Q: The target is a cyclophilin-like domain-containing protein from Alicyclobacillus.

Target sequence: MPRTIELGEDALTIRLSGLTSIAAFKRKIVIPYKFIANVDTAAPNLQSLIRLGGTSIGDIQDGHFWHGEDWYFLSYEHPDKVISLTLNDYYIGDRLYKVIVVGVDSHQDMKAMIEAKLDHH

Starting minibinder sequence: MKVNGKEVKHLFKVKGVTIFVEADATLKDGKLYVEGGYPVILKHVFDYIEERNEMLAEEGSDEPLNIVMITLNKEKNQVDVDLLSKEQVQ

This is the structural model for those sequences.
């Protein structure tokens, strides 16, 4: 329950709790479907990141990351049990977020539900 | 010199922020080049500090954080930037 995904009419909401919310400096991230280009169930292989706070131990990635001008939010313990969102023109503040990856239970079912929203939006 | 259990090779003081680095580093034009390579853009670090300190103030803390530790995470080919309290430096 450190991470849940809620599917609204126009936007996906990621809710963060406990240590996960502390690492993110947020309790929620709201992503309108229009900014979502693609949904995957495995974390991308990202290289040369700089982690700002959070944790990187073993397969665990948790926090805000950047490379060049691009930002990434990673919050997972198992890179093959995630929802990975590829984004277009999605900003949090003045930061352009290219990919958001969150570990969730039932990640395959969640992918199907998100894709259904993207198709009808 | 050891800080928070890590061997510090370099120290920078920039805009009231103390930056400990676990590697050789060079500061140029607002970027910190760790081991001569991948730059850490200090503006991003300062913005992170401001955001963290705003969160701490909302939680009732009266001691803002202004100490940064930069470490190499060779396992992940990654650079890690962490805020430290004064207690963690001692």
């Amino acid at each position: 329950m450190p991470r849940t995904i809620e599917l609204g009419e126009d936007a996906l909401t990621i809710r963060l709790s406990g240590l996960t919310s502390i690492a993110a400096f947020k309790r929620k991230i709201v992503i309108p479907y229009k900014f979502i280009a693609n949904v995957d169930t495995a974390a991308p292989n990202l290289q040369s990141l700089i982690r700002l706070g959070g944790t990187s131990i073993g397969d665990i990635q948790d926090g805000h990351f950047w490379h060049g001008e691009d930002w990434y939010f990673l919050s997972y313990e198992h890179p093959d049990k995630v929802i990975s969102l590829t984004l277009n023109d999605y900003y949090i503040g003045d930061r352009l977020y290219k990919v958001i990856v969150v570990g969730v239970d039932s990640h395959q079912d969640m992918k199907a539900m998100i894709e259904a929203k993207l198709d009808h939006h | 010199m050891k800080v928070n259990g890590k061997e510090v090779k370099h120290l920078f003081k920039v805009k009231g922020v103390t930056i400990f680095v676990e590697a050789d580093a060079t500061l140029k034009d607002g970027k910190l080049y760790v081991e001569g390579g991948y730059p850490v853009i200090l503006k991003h670090v300062f913005d992170y500090i401001e955001e963290r300190n705003e969160m701490l103030a909302e939680e009732g803390s009266d001691e803002p954080l202004n100490i940064v530790m930069i470490t190499l995470n060779k396992e992940k080919n990654q650079v890690d930037v962490d805020l430290l309290s004064k207690e963690q430096v001692q």

A: All the structures and effects discussed here are computed predictions, not measurements.

Q: What does Y38A+V40Y+E51Y do to the binder?

A: It is predicted to impair binding. On a binder strand, alanine gives up Y38's packing against target S48, I50 and H67, while position 40 shifts from target W66 to I50. In the helix, Y51 loses glutamate's contact with target F25 and its salt bridge to R95. Any of these could contribute, and the starting design stays.

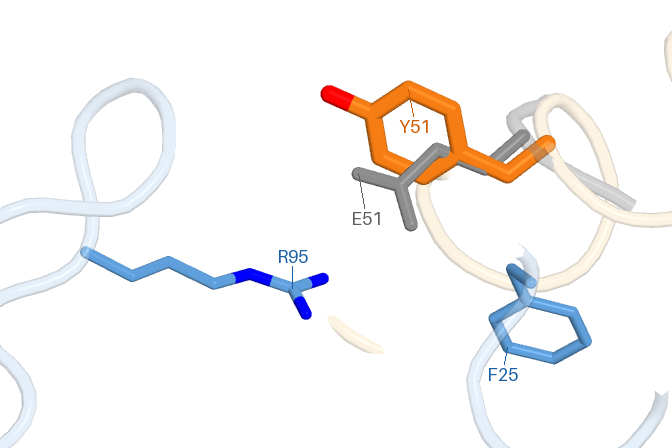
Close-up of E51Y near target F25 and R95, with the old side chain gray, the new one orange and target residues blue. Here and below, any dashes link polar atoms that lie close in one sampled model; the text counts only contacts that most of the models share.

Q: What about P39D+V81I?

A: This mutant ranks higher and becomes the best design so far. Position 81 lies on the binder strand that pairs with the target, hydrogen-bonding to the backbone of its R51 and G53. Isoleucine keeps those bonds and extends valine's packing from target L52 to I50 and W66. Fuller hydrophobic contact plausibly helps, though D39, which only grazes the target, may share the credit.

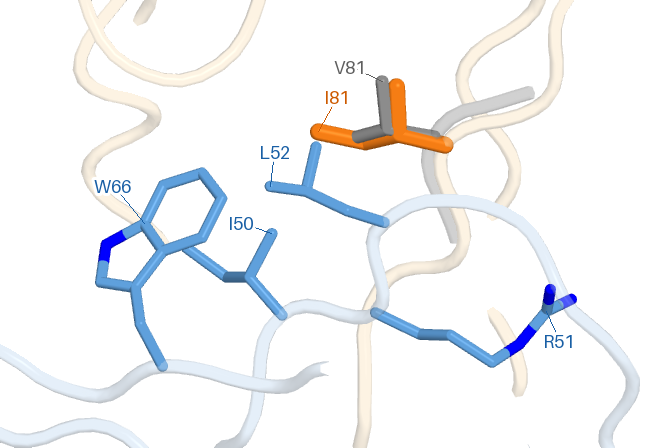
V81I beside target I50, R51, L52 and W66.

Q: On that new background, how does V40L+N77R+Q78M fare?

A: It ranks far lower. On the pairing strand, M78 lies against target L49 and F65 but cannot replace glutamine's hydrogen bonds to S56 and Q61, and binder K76 stops packing there too. R77 keeps asparagine's bonds, while L40 trades target W66 for I50. The disrupted polar cluster is a likely cause.

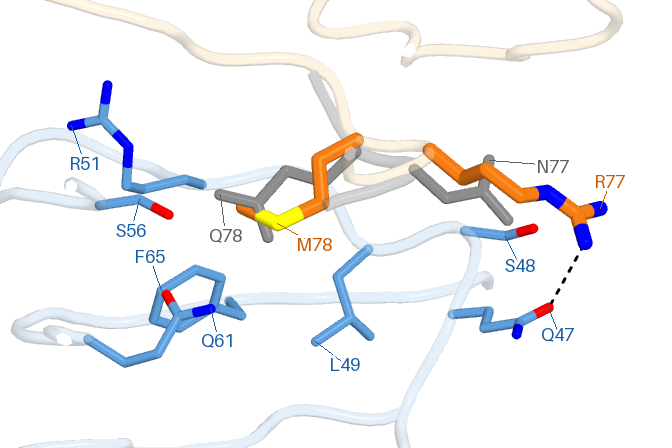
Q78M and N77R with target Q47, S48, L49, S56, Q61 and F65.

Q: And V45W+E51Y+V79D?

A: The combination is predicted to be severely damaging, with no reliable bound arrangement. V79D puts a charge where the pairing strand rested on target I50, and E51Y removes the carboxylate that met target R95. Tryptophan may also crowd helix position 45, which only brushed target L52 and W66.

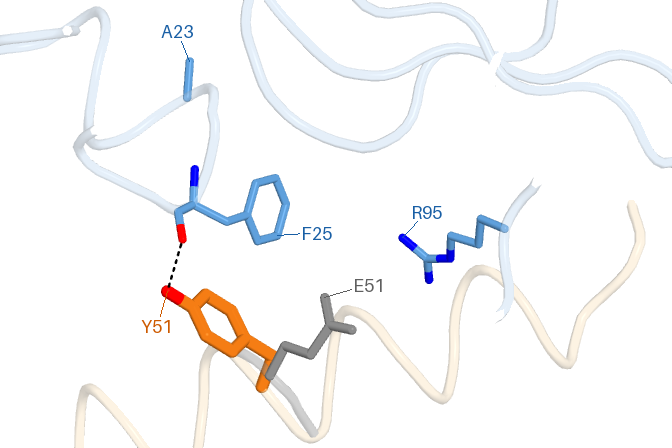
E51Y with target A23, F25 and R95.

Q: What happens with H44F+K76Y+I81D?

A: Predicted binding is greatly impaired, and the binder's placement becomes uncertain. Helix residue H44 lay against target W66 and W71, and loop residue K76 reached target S56, G58 and Q61. Aspartate at 81 is a natural suspect, since burying a charge among target I50, L52 and W66 is costly.

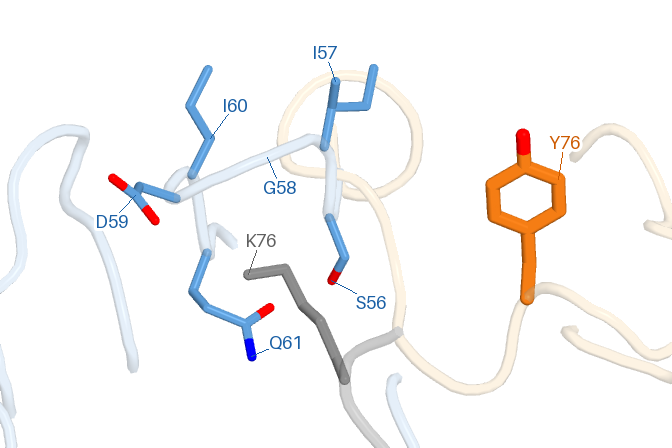
K76Y, overlaid on the earlier design's pose, with target S56, G58 and Q61.

Q: How does K76H+D80N compare with the best design so far?

A: It ranks lower. H76 keeps the hydrogen bond to the target's G58 backbone and touches S56 and I57, but loses Q61. On the pairing strand, N80 reduces aspartate's salt bridge with target R51 to a hydrogen bond. Shorter reach and lost charge pairing may both matter.

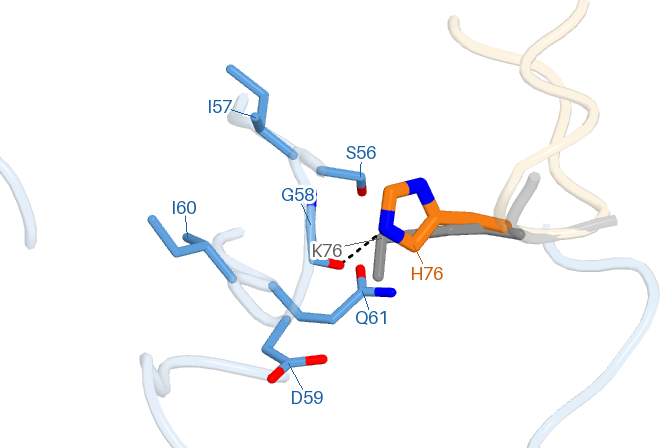
K76H against target S56, I57, G58 and Q61.

Q: What is the effect of M55L+Q78D?

A: It is predicted to impair binding sharply. The shorter D78 bonds to the backbone of target S48 and L49 instead of reaching S56 and Q61, and binder K76 again loses its packing there. In the helix, L55 only skims target F25, where methionine rested. Glutamine's length appears useful alongside its polarity.

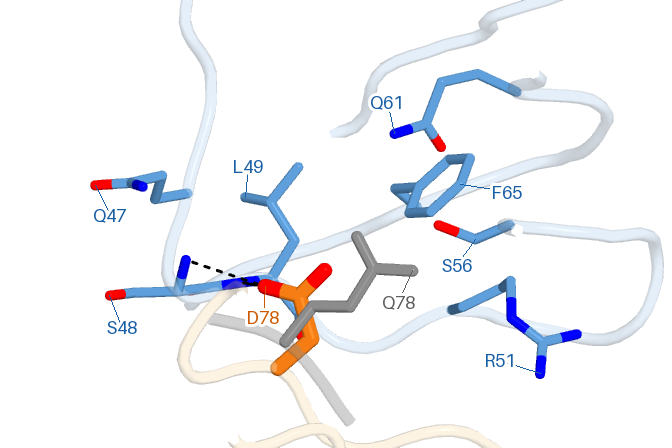
Q78D among target S48, L49, S56 and Q61.

Q: What about K76T+V79D?

A: This pair ranks far lower and yields no dependable complex. Threonine is probably too short for lysine's contacts with target S56 and Q61. Aspartate suits hydrophobic target I50 poorly and favors strand structure less than valine, which could undermine the backbone bonds to target L49 and R51.

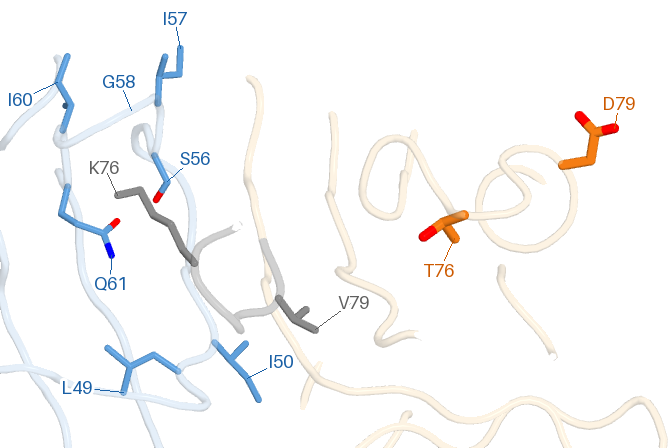
K76T and V79D, overlaid on the earlier design's pose, with target L49, I50, S56, G58 and Q61.

Q: How do E51R+N77Q+D80R behave together?

A: They are predicted to be highly damaging, leaving the docking unresolved. Binder E51 and D80 formed salt bridges with target R95 and R51 respectively, so arginines would likely turn attraction into repulsion. The effect of lengthening N77, which bonded to target Q47 and S48, cannot be separated out.

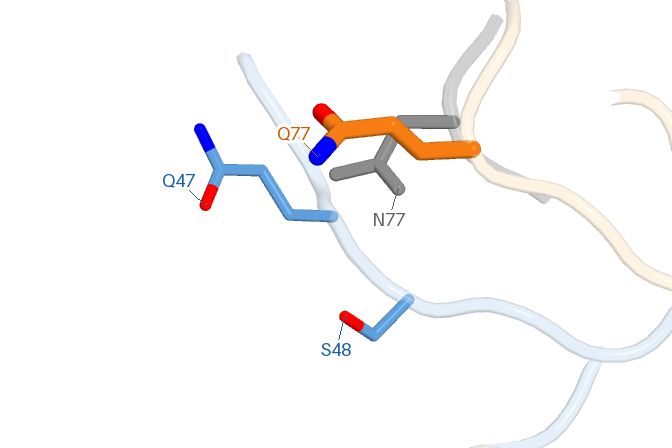
N77Q next to target Q47 and S48.

Q: And H44L+K76V+V79I?

A: The mutant ranks much lower. L44 still meets target W66 and W71, and I79 retains the strand pairing and contact with target I50. V76, however, has no persistent contact, giving up target S56, G58 and Q61. That points toward the lost lysine without isolating it.

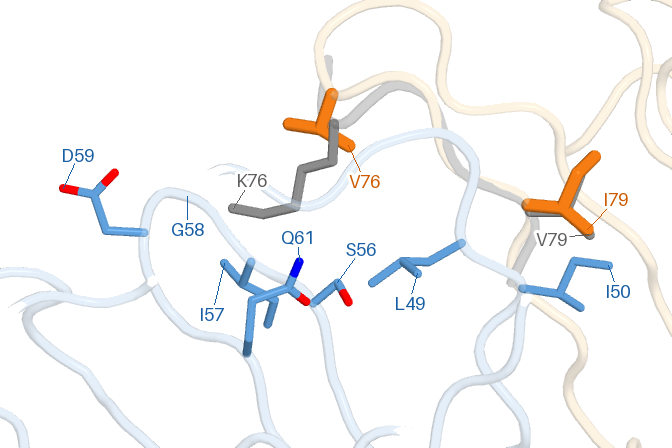
V79I and K76V with target L49, I50, S56, G58 and Q61.

Q: What do the tryptophans of Y48W+D80W do?

A: They are predicted to impair binding heavily, and no trustworthy arrangement emerges. Helix residue Y48 sat against target L52 and G53, where a larger ring may not fit. W80 also removes the charge that paired with target R51.

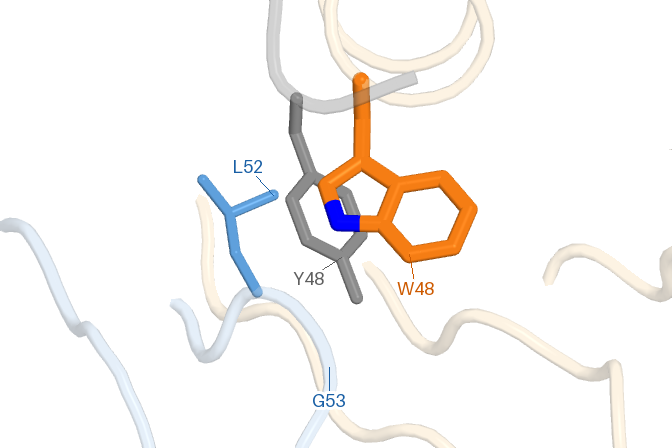
Y48W, overlaid on the earlier design's pose, by target L52 and G53.

Q: Where does M55W+E58R+I81E rank?

A: Far lower, again without a well-defined complex. In the helix, M55 touched target F25, while E58 had no lasting contact. I81E brings a carboxylate to the hydrophobic patch of target I50, L52 and W66, so it may share I81D's problem.

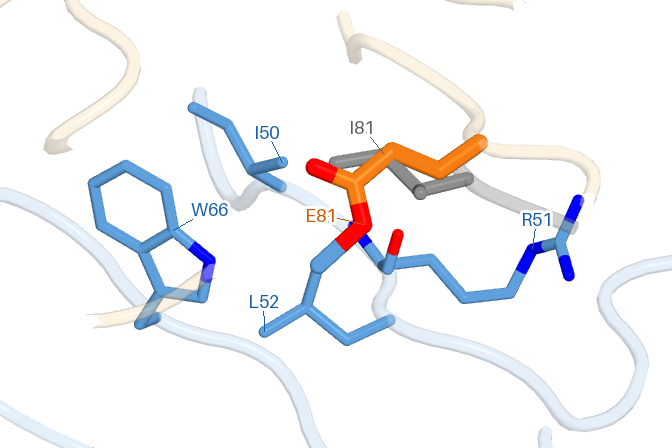
I81E facing target I50, R51, L52 and W66.

Q: What comes of Y38M+Q78W+V79L?

A: It is predicted to be very damaging. W78 spreads over target S48, L49, Q61 and F65 but loses glutamine's hydrogen bonds, and binder K76 loses its packing again. M38 leaves target S48, while L79 preserves valine's contacts. Added bulk seems a poor substitute for the polar cluster.

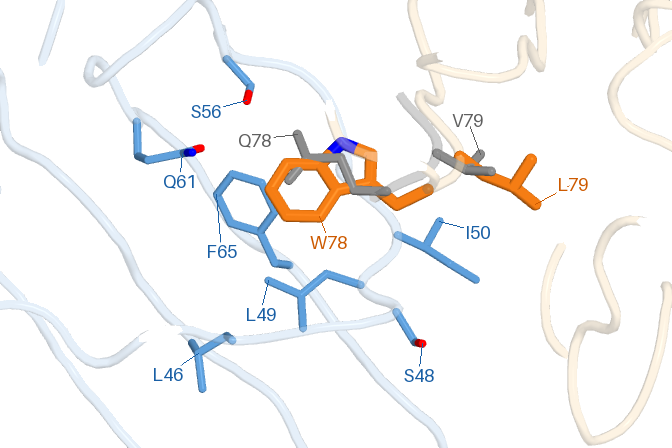
Q78W and V79L with target S48, L49, I50, S56, Q61 and F65.

Q: What about Y38F+I41N+M55E?

A: This mutant is predicted to improve binding and is now the best design so far. F38 rests on target S48 as tyrosine did, strand position 41 remains marginal near target W66, and E55 touches target F25 more lightly than methionine. These contacts do not explain the gain.

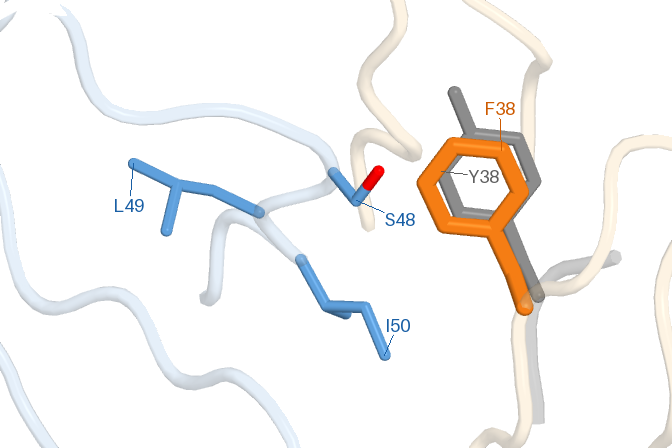
Y38F beside target S48, L49 and I50.

Q: Building on that, what does Y48E+R52Q+N77D do?

A: It is predicted to be advantageous, so all three changes carry forward. E48 gives up tyrosine's contacts with target F25 and G53, but keeps L52 and forms a salt bridge with R95. Further along the helix, Q52 settles against target F25, which arginine only grazed. D77 adds a hydrogen bond to target S48 alongside the backbone pairing. Better charge matching may help, but no change is tested alone.

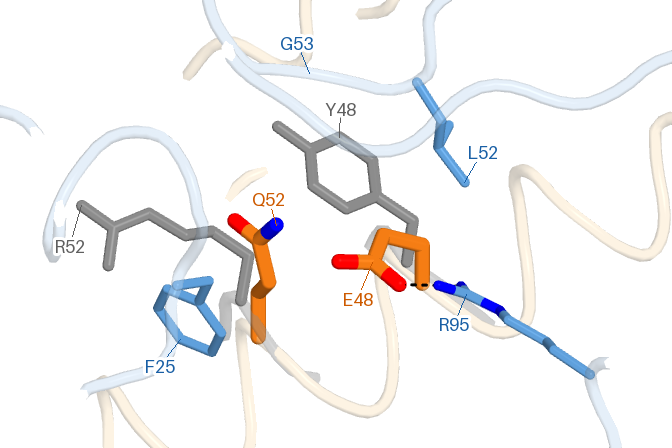
Y48E and R52Q with target F25, L52, G53 and R95.

Q: How does Q52R+D80L fare against this design?

A: It ranks lower. R52 still contacts target F25, but L80 can only lie against target R51, without the salt bridge. Binder Q78 also loses its bond to target S56. As with D80N, the missing negative charge is a plausible cause.

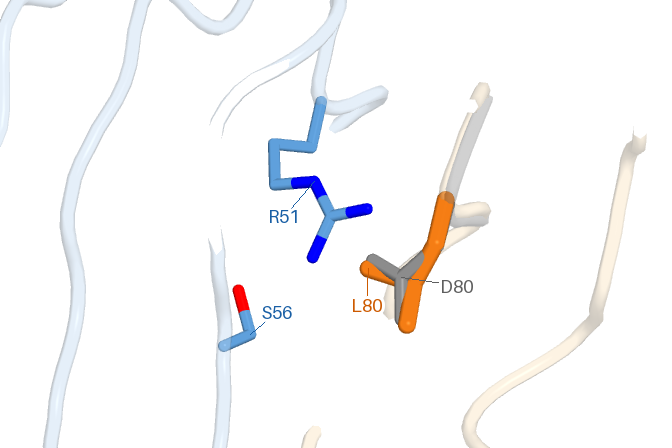
D80L near target R51 and S56.

Q: And D39V+Q78M+I81E?

A: These changes are predicted to impair binding drastically, with no convincing placement of the binder. D39 was peripheral, but Q78M removes the amide that bonded to target S56 and Q61, and I81E again sets a charge against target I50, L52 and W66. Either could be enough.

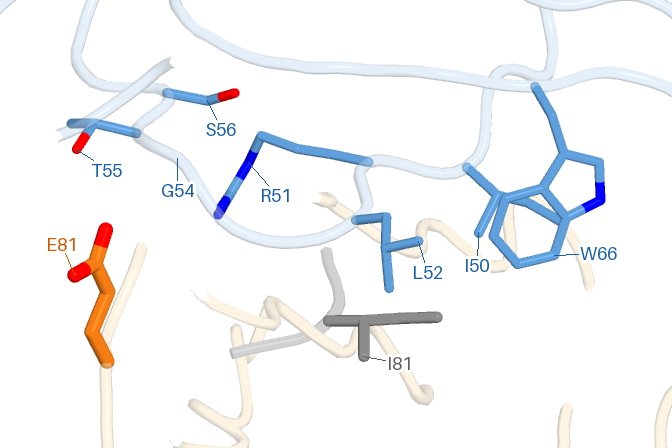
I81E, overlaid on the earlier design's pose, with target I50, R51, L52 and W66.

Q: What is predicted for E48D+K76E+I81D?

A: It ranks far lower, and the bound geometry is unreliable. D48 may be too short to reach target R95, and E76 lacks the amino group suited to bonding with the target's G58 backbone. Every mutant with an acid at binder position 81 has lost a clear pose, though always alongside other changes.

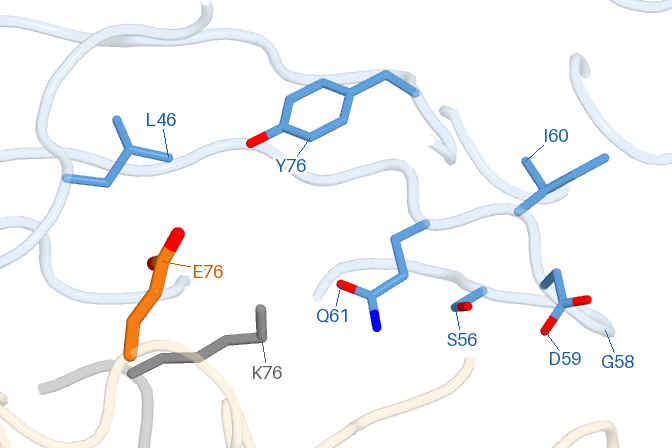
K76E with target S56, G58, D59 and Q61.

Q: What about E48I+K76Q+D77E?

A: The mutant is predicted to be strongly damaging. I48 contacts target L52, H64 and R95 without a salt bridge, although binder E51 picks that up. Q76 merely brushes target Q61, E77 keeps only its backbone pairing with target S48, and binder Q78 loses target S56 and F65. The weakened cluster around positions 76 to 78 may matter most.

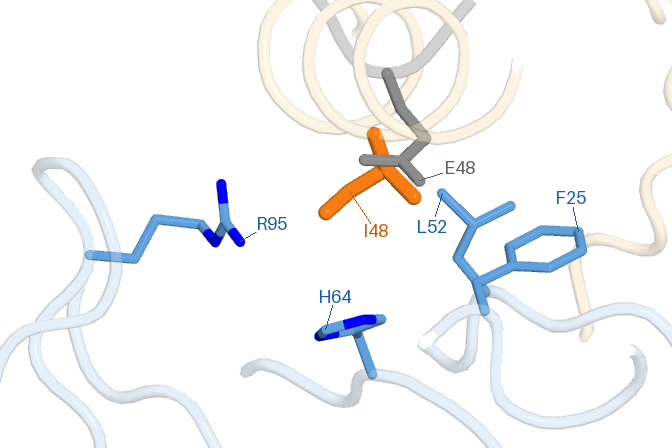
E48I among target F25, L52, H64 and R95.

Q: Which design is best overall?

A: The one combining P39D+V81I, Y38F+I41N+M55E and Y48E+R52Q+N77D. It ranks far higher than the start, and its interface is confidently predicted.

Final sequence: MKVNGKEVKHLFKVKGVTIFVEADATLKDGKLYVEGGFDVNLKHVFDEIEEQNEELAEEGSDEPLNIVMITLNKEKDQVDIDLLSKEQVQ

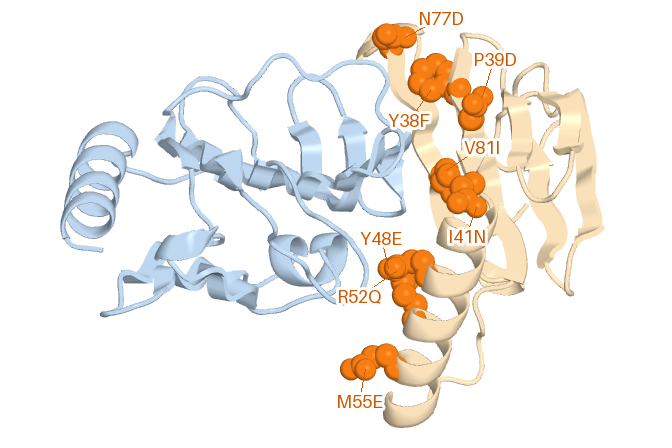
The whole final complex, with the target pale blue, the binder pale orange and side chains that differ from the start as orange spheres.

Q: What does this target want from a binder?

A: The predictions favor a strand, binder positions 77 to 81, that pairs with the target backbone from S48 to G53. Its side chains alternate in character: hydrophobic V79 and I81 cover target I50, L52 and W66, while acidic D80 and neighboring D82 meet target R51. At the strand's start, they favor a long lysine at 76 and a hydrogen-bonding glutamine at 78 for the target's S56, G58 and Q61 region, with aspartate at 77 for target S48.

Around that strand, the favored design puts binder V40 and H44 against target W66, with H44 also reaching W71, and binder F38 on target S48. Its helix offers an acid, E48, to target R95, and polar Q52 and E55 lie against target F25.

The predictions argue against acids at binder positions 79 and 81, removing or reversing the charge at 80, and replacing K76 or Q78. Every mutant introducing tryptophan also ranks far lower. Because the changes always come in groups, these preferences are inferences from recurring patterns.